Fitting a two-helix minibinder to a HIT domain protein

The surface this minibinder covered belongs to a HIT domain-containing protein from Planctomycetota. It takes in a helix near the start of the chain, a loop with neighboring valines, histidines on a strand, and a helix bearing acidic side chains. All structures and binding outcomes here were computed predictions, not measurements.

The target sequence: MAEADCPLCQAIAAGYAADTLVWEFPHSLAILGPWQYYHGYCVLISKTHARELNRLPAKVRRDYLEEMSVLADAVESAFAPRKLNIESLGNVVPHLHWHLFPRYETDADHLKAVWLALDAAERDPARKTALQTGLTPREVTIARLQAALRERIGS

The 68-residue starting binder: MSKKSSKRREKKAREFYRETDKLMKALAKAKRKLAASGNNDPNSPESKEVAYLKSKIAKLVANFLISQ

Here is the predicted structure of the unmutated complex.
């Protein structure tokens, strides 16, 4: 897929509003995802148009992986999840991105892959709405992540 | 049911690319109109249309990435 035809490249160039942008790293852009039932769910999007981690130049790859780790640390610090599910998929949009899904014991399905619940929700509008609805306003969640990132990166 | 789920995901992927292509073409047109206007006021109709389309593309992409 050419860069001009890549939706992720276009989204990066367009920029994200304050109700979505979490942090701009040197090699990636962190955004707050829409499925906030998983409190603090983020997507980290590579600024480099590449399909696979192993195709990145070595320094870019190391920095990109470190940025993912820094974001994960911020999510853990801010929200104390039971586990983080960190996933690199991209079957439909083959531009590198990470899903960071925090998992909590309050979620009855926390031992199963998130995609099982999301796929089932496509057949059930009420369940879909419930998974899209977080208990915390997006602005508050973003501010907490930004505070955690400032503390981590500032050190 | 597995086959129905796979077909639904393929249809959603095609719809996503159709919608993003439509929006990217509209944005290109809106950017040309803004440039031709020579207007630098961020509150002008041309500036607001560009900002609106950028926001729509970014939200559409963010929402779709989750369904992969």
């Amino acid at each position: 897929m050419a860069e001009a035809d890549c939706p992720l490249c276009q989204a990066i160039a367009a920029g994200y509003a304050a109700d979505t942008l979490v942090w701009e790293f040197p090699h990636s852009l962190a955004i707050l995802g829409p499925w906030q039932y998983y409190h603090g769910y983020c997507v980290l999007i590579s600024k480099t148009h590449a399909r696979e981690l192993n195709r990145l130049p070595a320094k870019v790859r190391r920095d990109y992986l470190e940025e993912m780790s820094v974001l994960a640390d911020a999510v853990e610090s801010a929200f104390a999840p039971r586990k983080l599910n960190i996933e690199s998929l991209g079957n439909v949009v083959p531009h590198l991105h990470w899903h960071l899904f925090p998992r909590y014991e309050t979620d009855a399905d926390h031992l199963k892959a998130v995609w099982l619940a999301l796929d089932a929700a496509e057949r059930d509008p009420a369940r879909k709405t419930a998974l899209q609805t977080g208990l915390t306003p997006r602005e508050v969640t973003i501010a907490r992540l930004q505070a955690a990132l400032r503390e981590r990166i500032g050190s | 049911m597995s086959k129905k789920s796979s077909k639904r995901r393929e249809k959603k992927a095609r719809e996503f690319y159709r919608e993003t292509d439509k929006l990217m073409k509209a944005l290109a047109k809106a950017k040309r109109k803004l440039a031709a206007s020579g207007n630098n006021d961020p509150n002008s109709p041309e500036s607001k249309e560009v900002a609106y389309l950028k926001s729509k593309i970014a939200k559409l992409v963010a929402n779709f990435l989750i369904s992969q």

Each round made one or more changes to the best design so far, the incumbent, and only a predicted improvement replaced it.

Round 1 tried Ala13→Glu in the binder's first helix, where alanine rested against the target's Val92. The predicted binding outlook was negative. No reliable bound arrangement emerged, perhaps because a larger, charged side chain fitted poorly against valine.

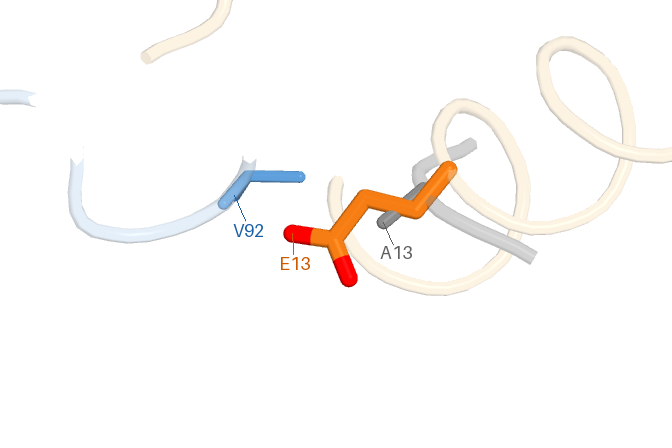
Ala13→Glu beside target Val92, with the old side chain gray, the new one orange and the target residue blue. Here and below, any dashes link polar atoms that lie close in one sampled model; the description keeps to bonds found in a majority of the models.

Round 2 made Asn63→His in the second helix, where asparagine lay against the target's Pro34. The variant was predicted to bind about as well as the incumbent. Histidine only grazed Pro34, while binder Met24 picked up target Asp5, suggesting that the asparagine contact was dispensable.

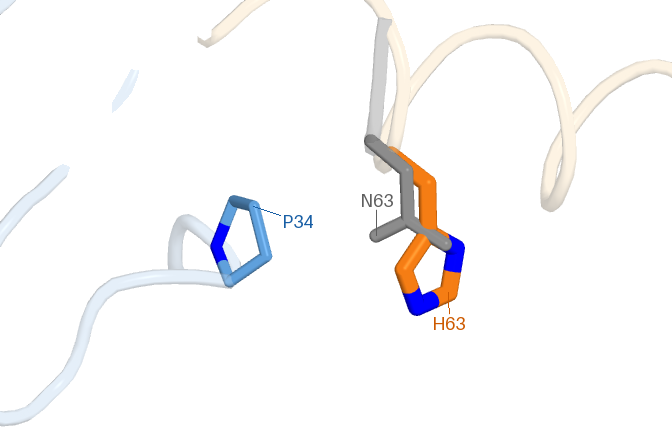
Asn63→His beside target Pro34.

Round 3 combined Met24→Phe, Lys54→Asn, Phe64→Ile and Leu65→Ala. On the target, Met24 had touched Gln10, Lys54 had touched Ala14, and Phe64 had covered Val92 and Val93. Leu65 had nestled against Leu8, Val93 and His97, its backbone hydrogen-bonded to His99. Carrying all four, the binder was essentially unchanged in predicted binding.

Phe24 spread over the target's Pro7, Gln10 and Ala11, Asn54 skimmed Ala14, Ile64 made no lasting contact, and Ala65 met Trp115. Gains may have offset losses, but the effects could not be separated.

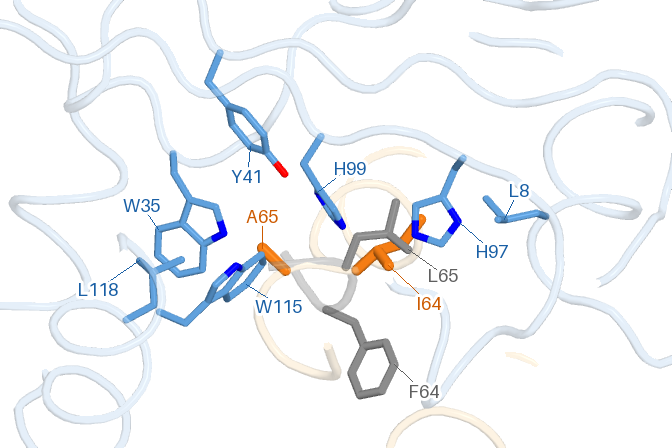
Leu65→Ala and Phe64→Ile near target Leu8, His97, His99 and Trp115, with the old binder overlaid on the new pose.

Round 4 tried Lys12→Asn, replacing a first-helix lysine that formed a salt bridge with the target's Glu122. The computed outlook was neutral. Asparagine hardly reached Glu122, and binder Arg8 met target Arg123 while Asn63 left Pro34. The salt bridge seemed expendable, as exposed ones often are.

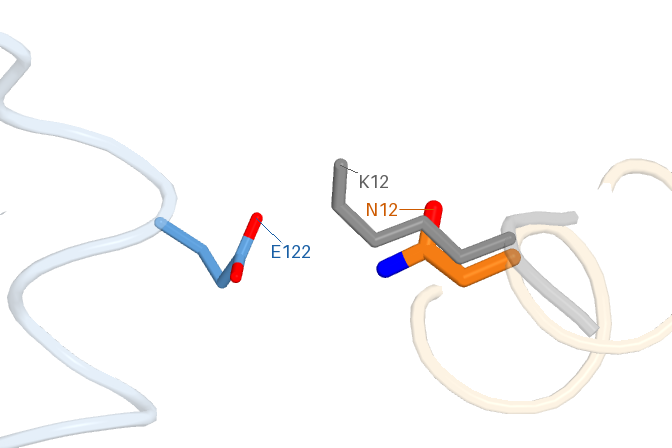
Lys12→Asn beside target Glu122.

Round 5 brought together Arg8→Glu, Ala58→His, Leu65→Thr and Gln68→Ala. Arg8 had brushed the target's Glu122 and Arg123, Ala58 had met Tyr16, Leu65 had sat among Leu8, Val93 and His97, and Gln68 had touched Val92. The variant was expected to bind less avidly than the incumbent. It could not be placed with confidence, and no single change could be blamed.

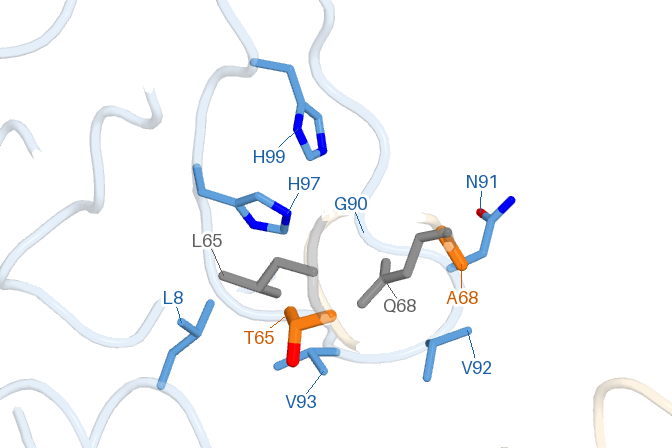
Leu65→Thr and Gln68→Ala near target Leu8, Val92, Val93, His97 and His99.

Round 6 made Ala13→Pro at the alanine facing the target's Val92. With proline there, the binder was impaired in modelled binding. It had no dependable placement, plausibly because proline, lacking a backbone amide hydrogen, disturbed the first helix.

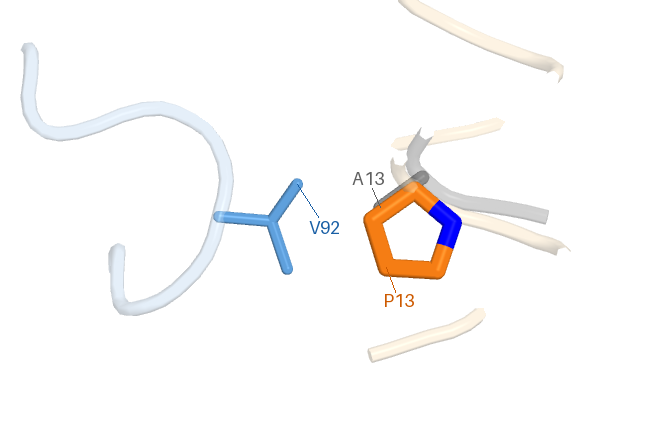
Ala13→Pro beside target Val92.

Round 7 tried Leu65→Pro late in the second helix, where leucine contacted the target's Leu8, Val93 and His97. The binding outlook was computed to be negative. No clear complex formed, and proline may have distorted the backbone that had hydrogen-bonded to target His99.

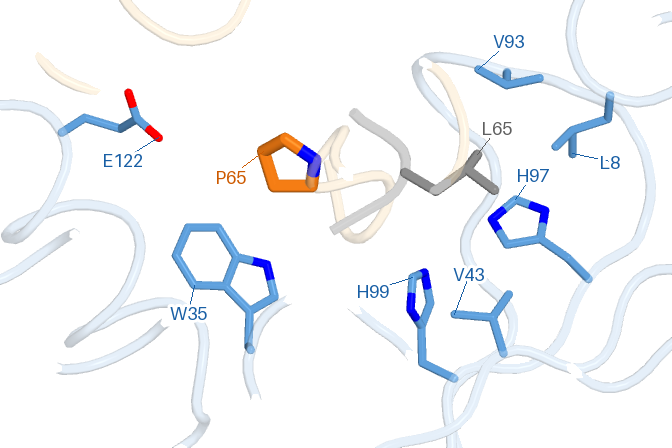
Leu65→Pro among target Leu8, Val93, His97 and His99.

Round 8 made Ala62→Tyr, at a second-helix alanine just within reach of the target's Tyr16, Ile31 and Pro34. This variant was predicted to bind about as avidly as the incumbent.

Tyrosine pressed against those residues and the target's Thr20, Leu32 and Gly33, hydrogen-bonding to Arg138 and the backbone of Leu32 and Gly33. Binder Gln68 took over Leu65's backbone bond to target His99, and Asn63 left Pro34. The added contacts brought no clear benefit, perhaps because burying polar groups also costs them their bonds to water.

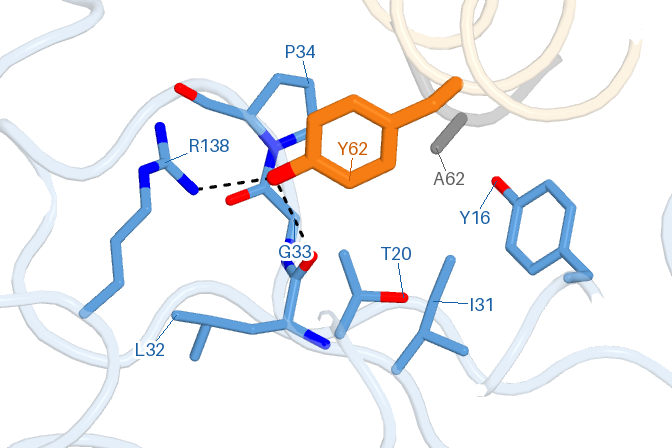
Ala62→Tyr with target Tyr16, Ile31, Leu32, Gly33, Pro34 and Arg138.

Round 9 combined Lys12→Phe, Ala13→Ser, Tyr17→His and Ile57→Val. Lys12 had paired with the target's Glu122, Ala13 had touched Val92, and Ile57 had grazed Gln10 and Ala11. Tyr17 had lain against Met1, Pro7 and Val92, hydrogen-bonding to the Val92 backbone. Carrying this set, the binder was weaker in predicted binding. Its position was uncertain, and although more polar residues facing Val92 could have contributed, no change was isolated.

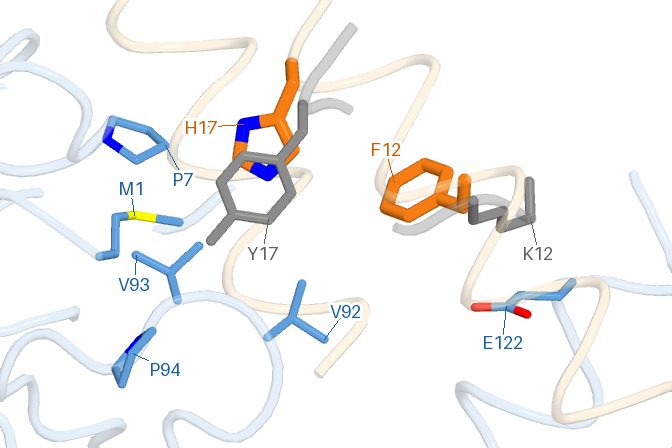
Tyr17→His and Lys12→Phe near target Met1, Pro7, Val92 and Glu122.

Round 10 tried Leu65→Arg at the leucine held by the target's Leu8, Val93 and His97. The predicted outlook was strongly negative. No credible docking emerged, probably because a long, charged side chain was hard to accommodate in this largely nonpolar recess.

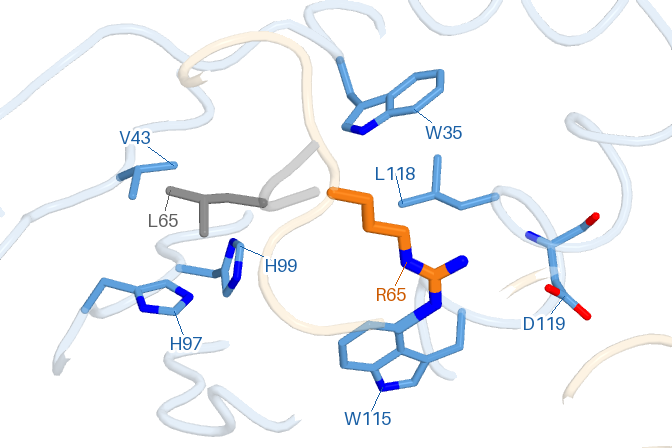
Leu65→Arg near target Trp35, Val43, His97, His99 and Trp115.

Round 11 made Ile66→Pro near the end of the second helix, where isoleucine touched the target's Gly33, Pro34, Trp35 and Tyr41. The variant was predicted to bind more avidly than the incumbent, and took its place.

Proline kept the Pro34, Trp35 and Tyr41 contacts. The backbone of binder Ala58 gained a hydrogen bond to target Tyr16, while Asn63 left Pro34. Proline's rigid ring often sits well against aromatic side chains, and so near the terminus there was probably little helix to disrupt.

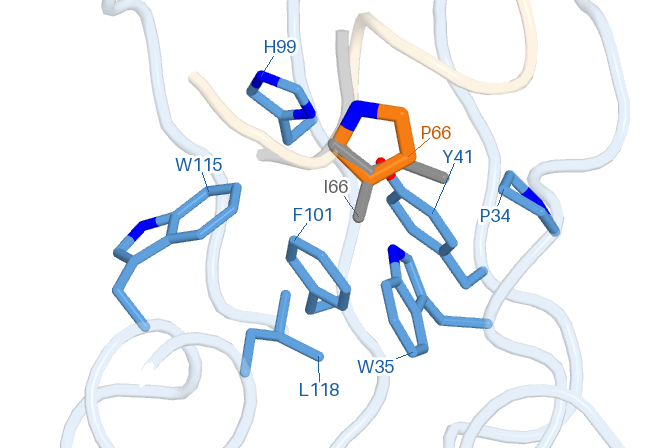
Ile66→Pro with target Pro34, Trp35 and Tyr41.

Round 12, with Pro66 in place, tried Tyr17→Ile. This first-helix tyrosine had touched the target's Met1, Pro7 and Val92 and bonded to the Val92 backbone. With isoleucine, the binder was about unchanged in computed binding.

Ile17 touched only Val92. Binder Met24, Leu27 and Ile57 gained target Cys6, Gln10 and Pro7 respectively, while Lys54 lost Ala14 and Phe64 lost the valines. The tyrosine's hydrogen bond seemed optional when a nonpolar contact remained.

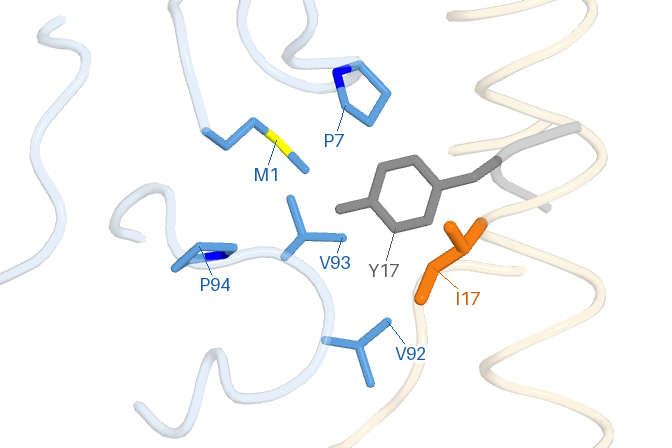
Tyr17→Ile near target Met1, Pro7 and Val92.

Round 13 made Asp21→Asn at a first-helix position with no persistent target contact. The modelled outlook was neutral. Asparagine made none either, so the charge there probably mattered little.

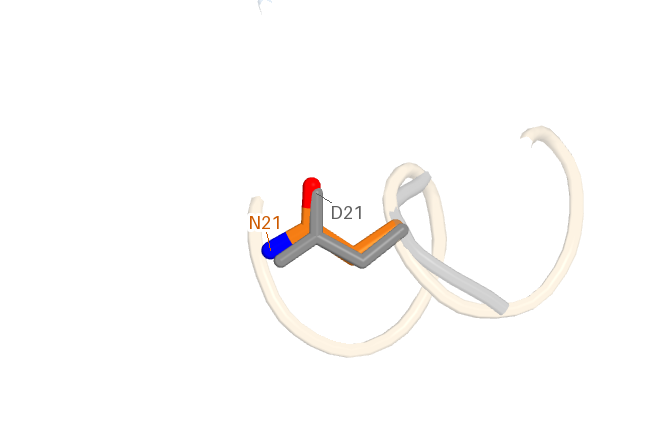
Asp21→Asn, with no target residue close enough to draw.

Round 14 tried Tyr17→Asp, replacing the ring that lay on the target's Met1, Pro7 and Val92. The variant was expected to bind far less avidly than the incumbent. It found no convincing placement. Since isoleucine had been tolerated, the likely trouble was a short, charged group against a nonpolar patch.

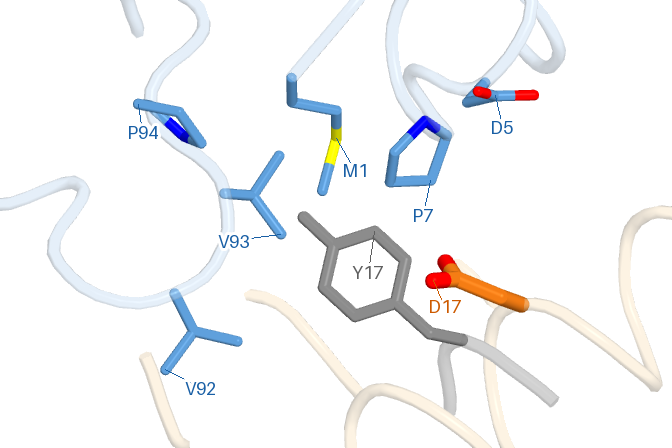
Tyr17→Asp near target Met1, Asp5, Pro7 and Val92.

Round 15 made Thr20→Lys in the binder's first helix, where threonine rested on the target's Pro7. Carrying lysine, the binder was greatly improved in predicted binding and became the incumbent.

Lys20 lay along the target's Pro7 and Gln10, hydrogen-bonding to Gln10 and the Asp5 backbone. Its length probably let it keep a nonpolar contact while reaching polar partners. Elsewhere, binder Lys59 gained a salt bridge to target Asp19 and Leu65 traded Ile45 for Val93, while Phe16 lost Val93 and Ala58 lost its bond to Tyr16.

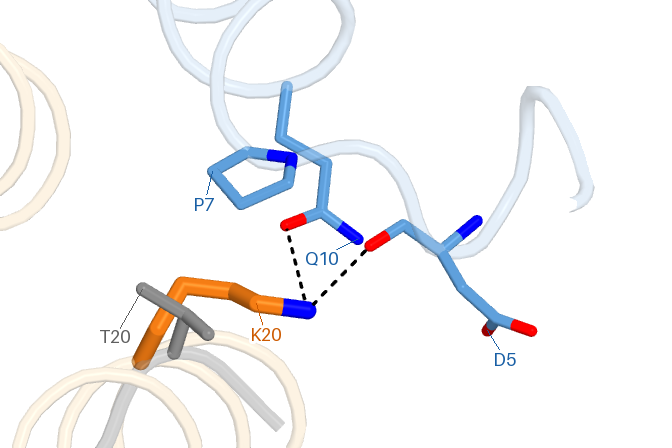
Thr20→Lys with target Asp5, Pro7 and Gln10.

Round 16, building on Lys20 and Pro66, tried Ser67→Ala at the second helix's tip, where serine only brushed the target's Trp35 and Trp115. The predicted outlook was strongly negative. No trustworthy complex emerged, a result that serine's faint contacts did not explain.

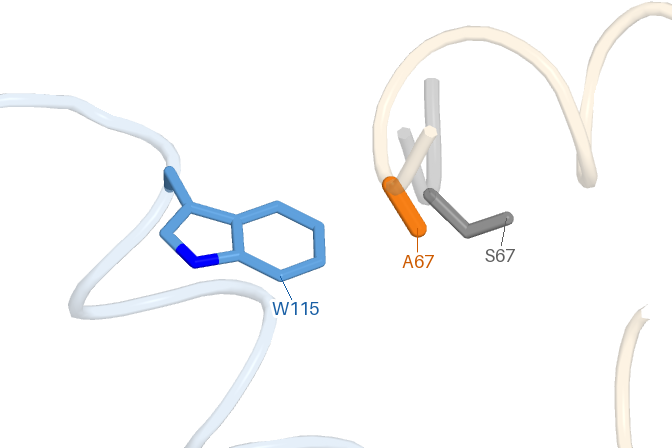
Ser67→Ala beside target Trp115.

Round 17 made Phe16→Leu, at a first-helix ring resting on the target's Pro7. The variant was computed to bind much less avidly than the incumbent. It could not be positioned reliably, suggesting that a flat aromatic face suited the proline in a way the smaller leucine could not.

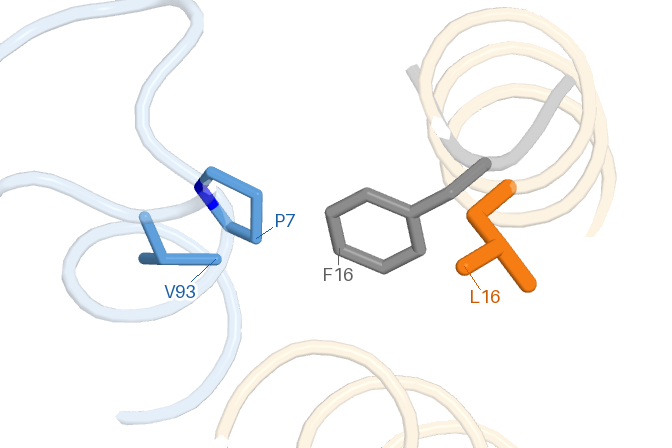
Phe16→Leu beside target Pro7 and Val93.

Round 18 tried Leu65→Ile, where leucine still contacted the target's Leu8, Val93 and His97. With this isomer, the binder was severely impaired in predicted binding. No well-defined arrangement appeared. Branching next to the backbone may have fitted poorly here, which would agree with threonine appearing in a weaker combination and alanine in a neutral one.

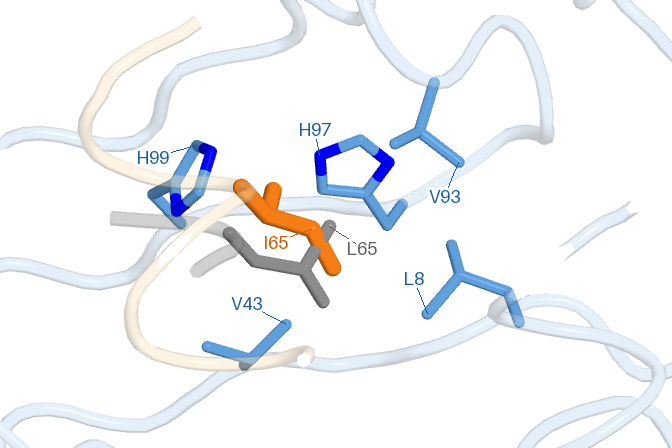
Leu65→Ile among target Leu8, Val43, Val93, His97 and His99.

Round 19 combined Leu34→Trp, Ala58→Val, Ala62→Thr and Ser67→His. Leu34 had made no stable contact, Ala58 had touched the target's Tyr16, Ala62 had grazed Tyr16, Ile31 and Pro34, and Ser67 had skimmed Trp35 and Trp115. The predicted binding outlook was positive, and all four were kept.

Val58 reached target Ala11 as well as Tyr16, and His67 lay against Glu122 and hydrogen-bonded to it. Trp34 still made no stable contact and Thr62 stayed marginal, while binder Arg8 and Lys59 lost salt bridges to target Asp119 and Asp19. Val58 and His67 were plausible contributors, but neither was tested alone.

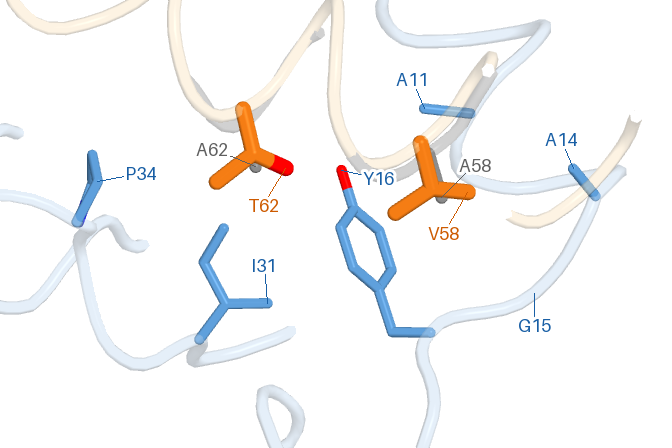
Ala58→Val and Ala62→Thr near target Ala11, Tyr16, Ile31 and Pro34.

That design was the best overall, carrying Thr20→Lys, Leu34→Trp, Ala58→Val, Ala62→Thr, Ile66→Pro and Ser67→His. It was predicted to bind far better than the start, with a confidently modelled interface.

The final sequence: MSKKSSKRREKKAREFYREKDKLMKALAKAKRKWAASGNNDPNSPESKEVAYLKSKIVKLVTNFLPHQ

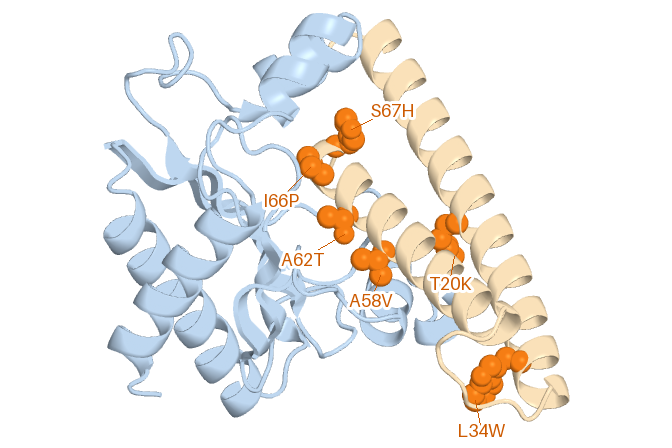
The whole final complex, with the target pale blue, the binder pale orange and side chains that differ from the start as orange spheres.

Against this target, the predictions favored a nonpolar face over Pro7, Leu8, Val92 and Val93. The binder's first helix supplied a small Ala13, an aromatic Phe16 and a sizeable, hydrophobic residue at 17, either tyrosine or isoleucine. Beside them, Lys20 reached the target's Asp5 backbone and Gln10 and gave the largest predicted gain.

On the binder's second helix, the favored design kept Val61, Phe64 and Leu65 on that same patch and set Pro66 against the target's Pro34, Trp35 and Tyr41. The terminal Gln68 hydrogen-bonded to the target's valine loop, His97 and His99. Valine at 58 and histidine at 67 were supported only as part of a group, though position 67 may prefer a side chain that can hydrogen-bond.

The predictions argued against acidic residues at binder positions 13 and 17, proline at 13 or 65, arginine or isoleucine at 65, leucine at 16 and alanine at 67. They were indifferent to the Lys12 salt bridge and to tyrosine's extra contacts at 62, and appeared to favor well-matched shapes on the nonpolar patch, with hydrogen bonds around its edge.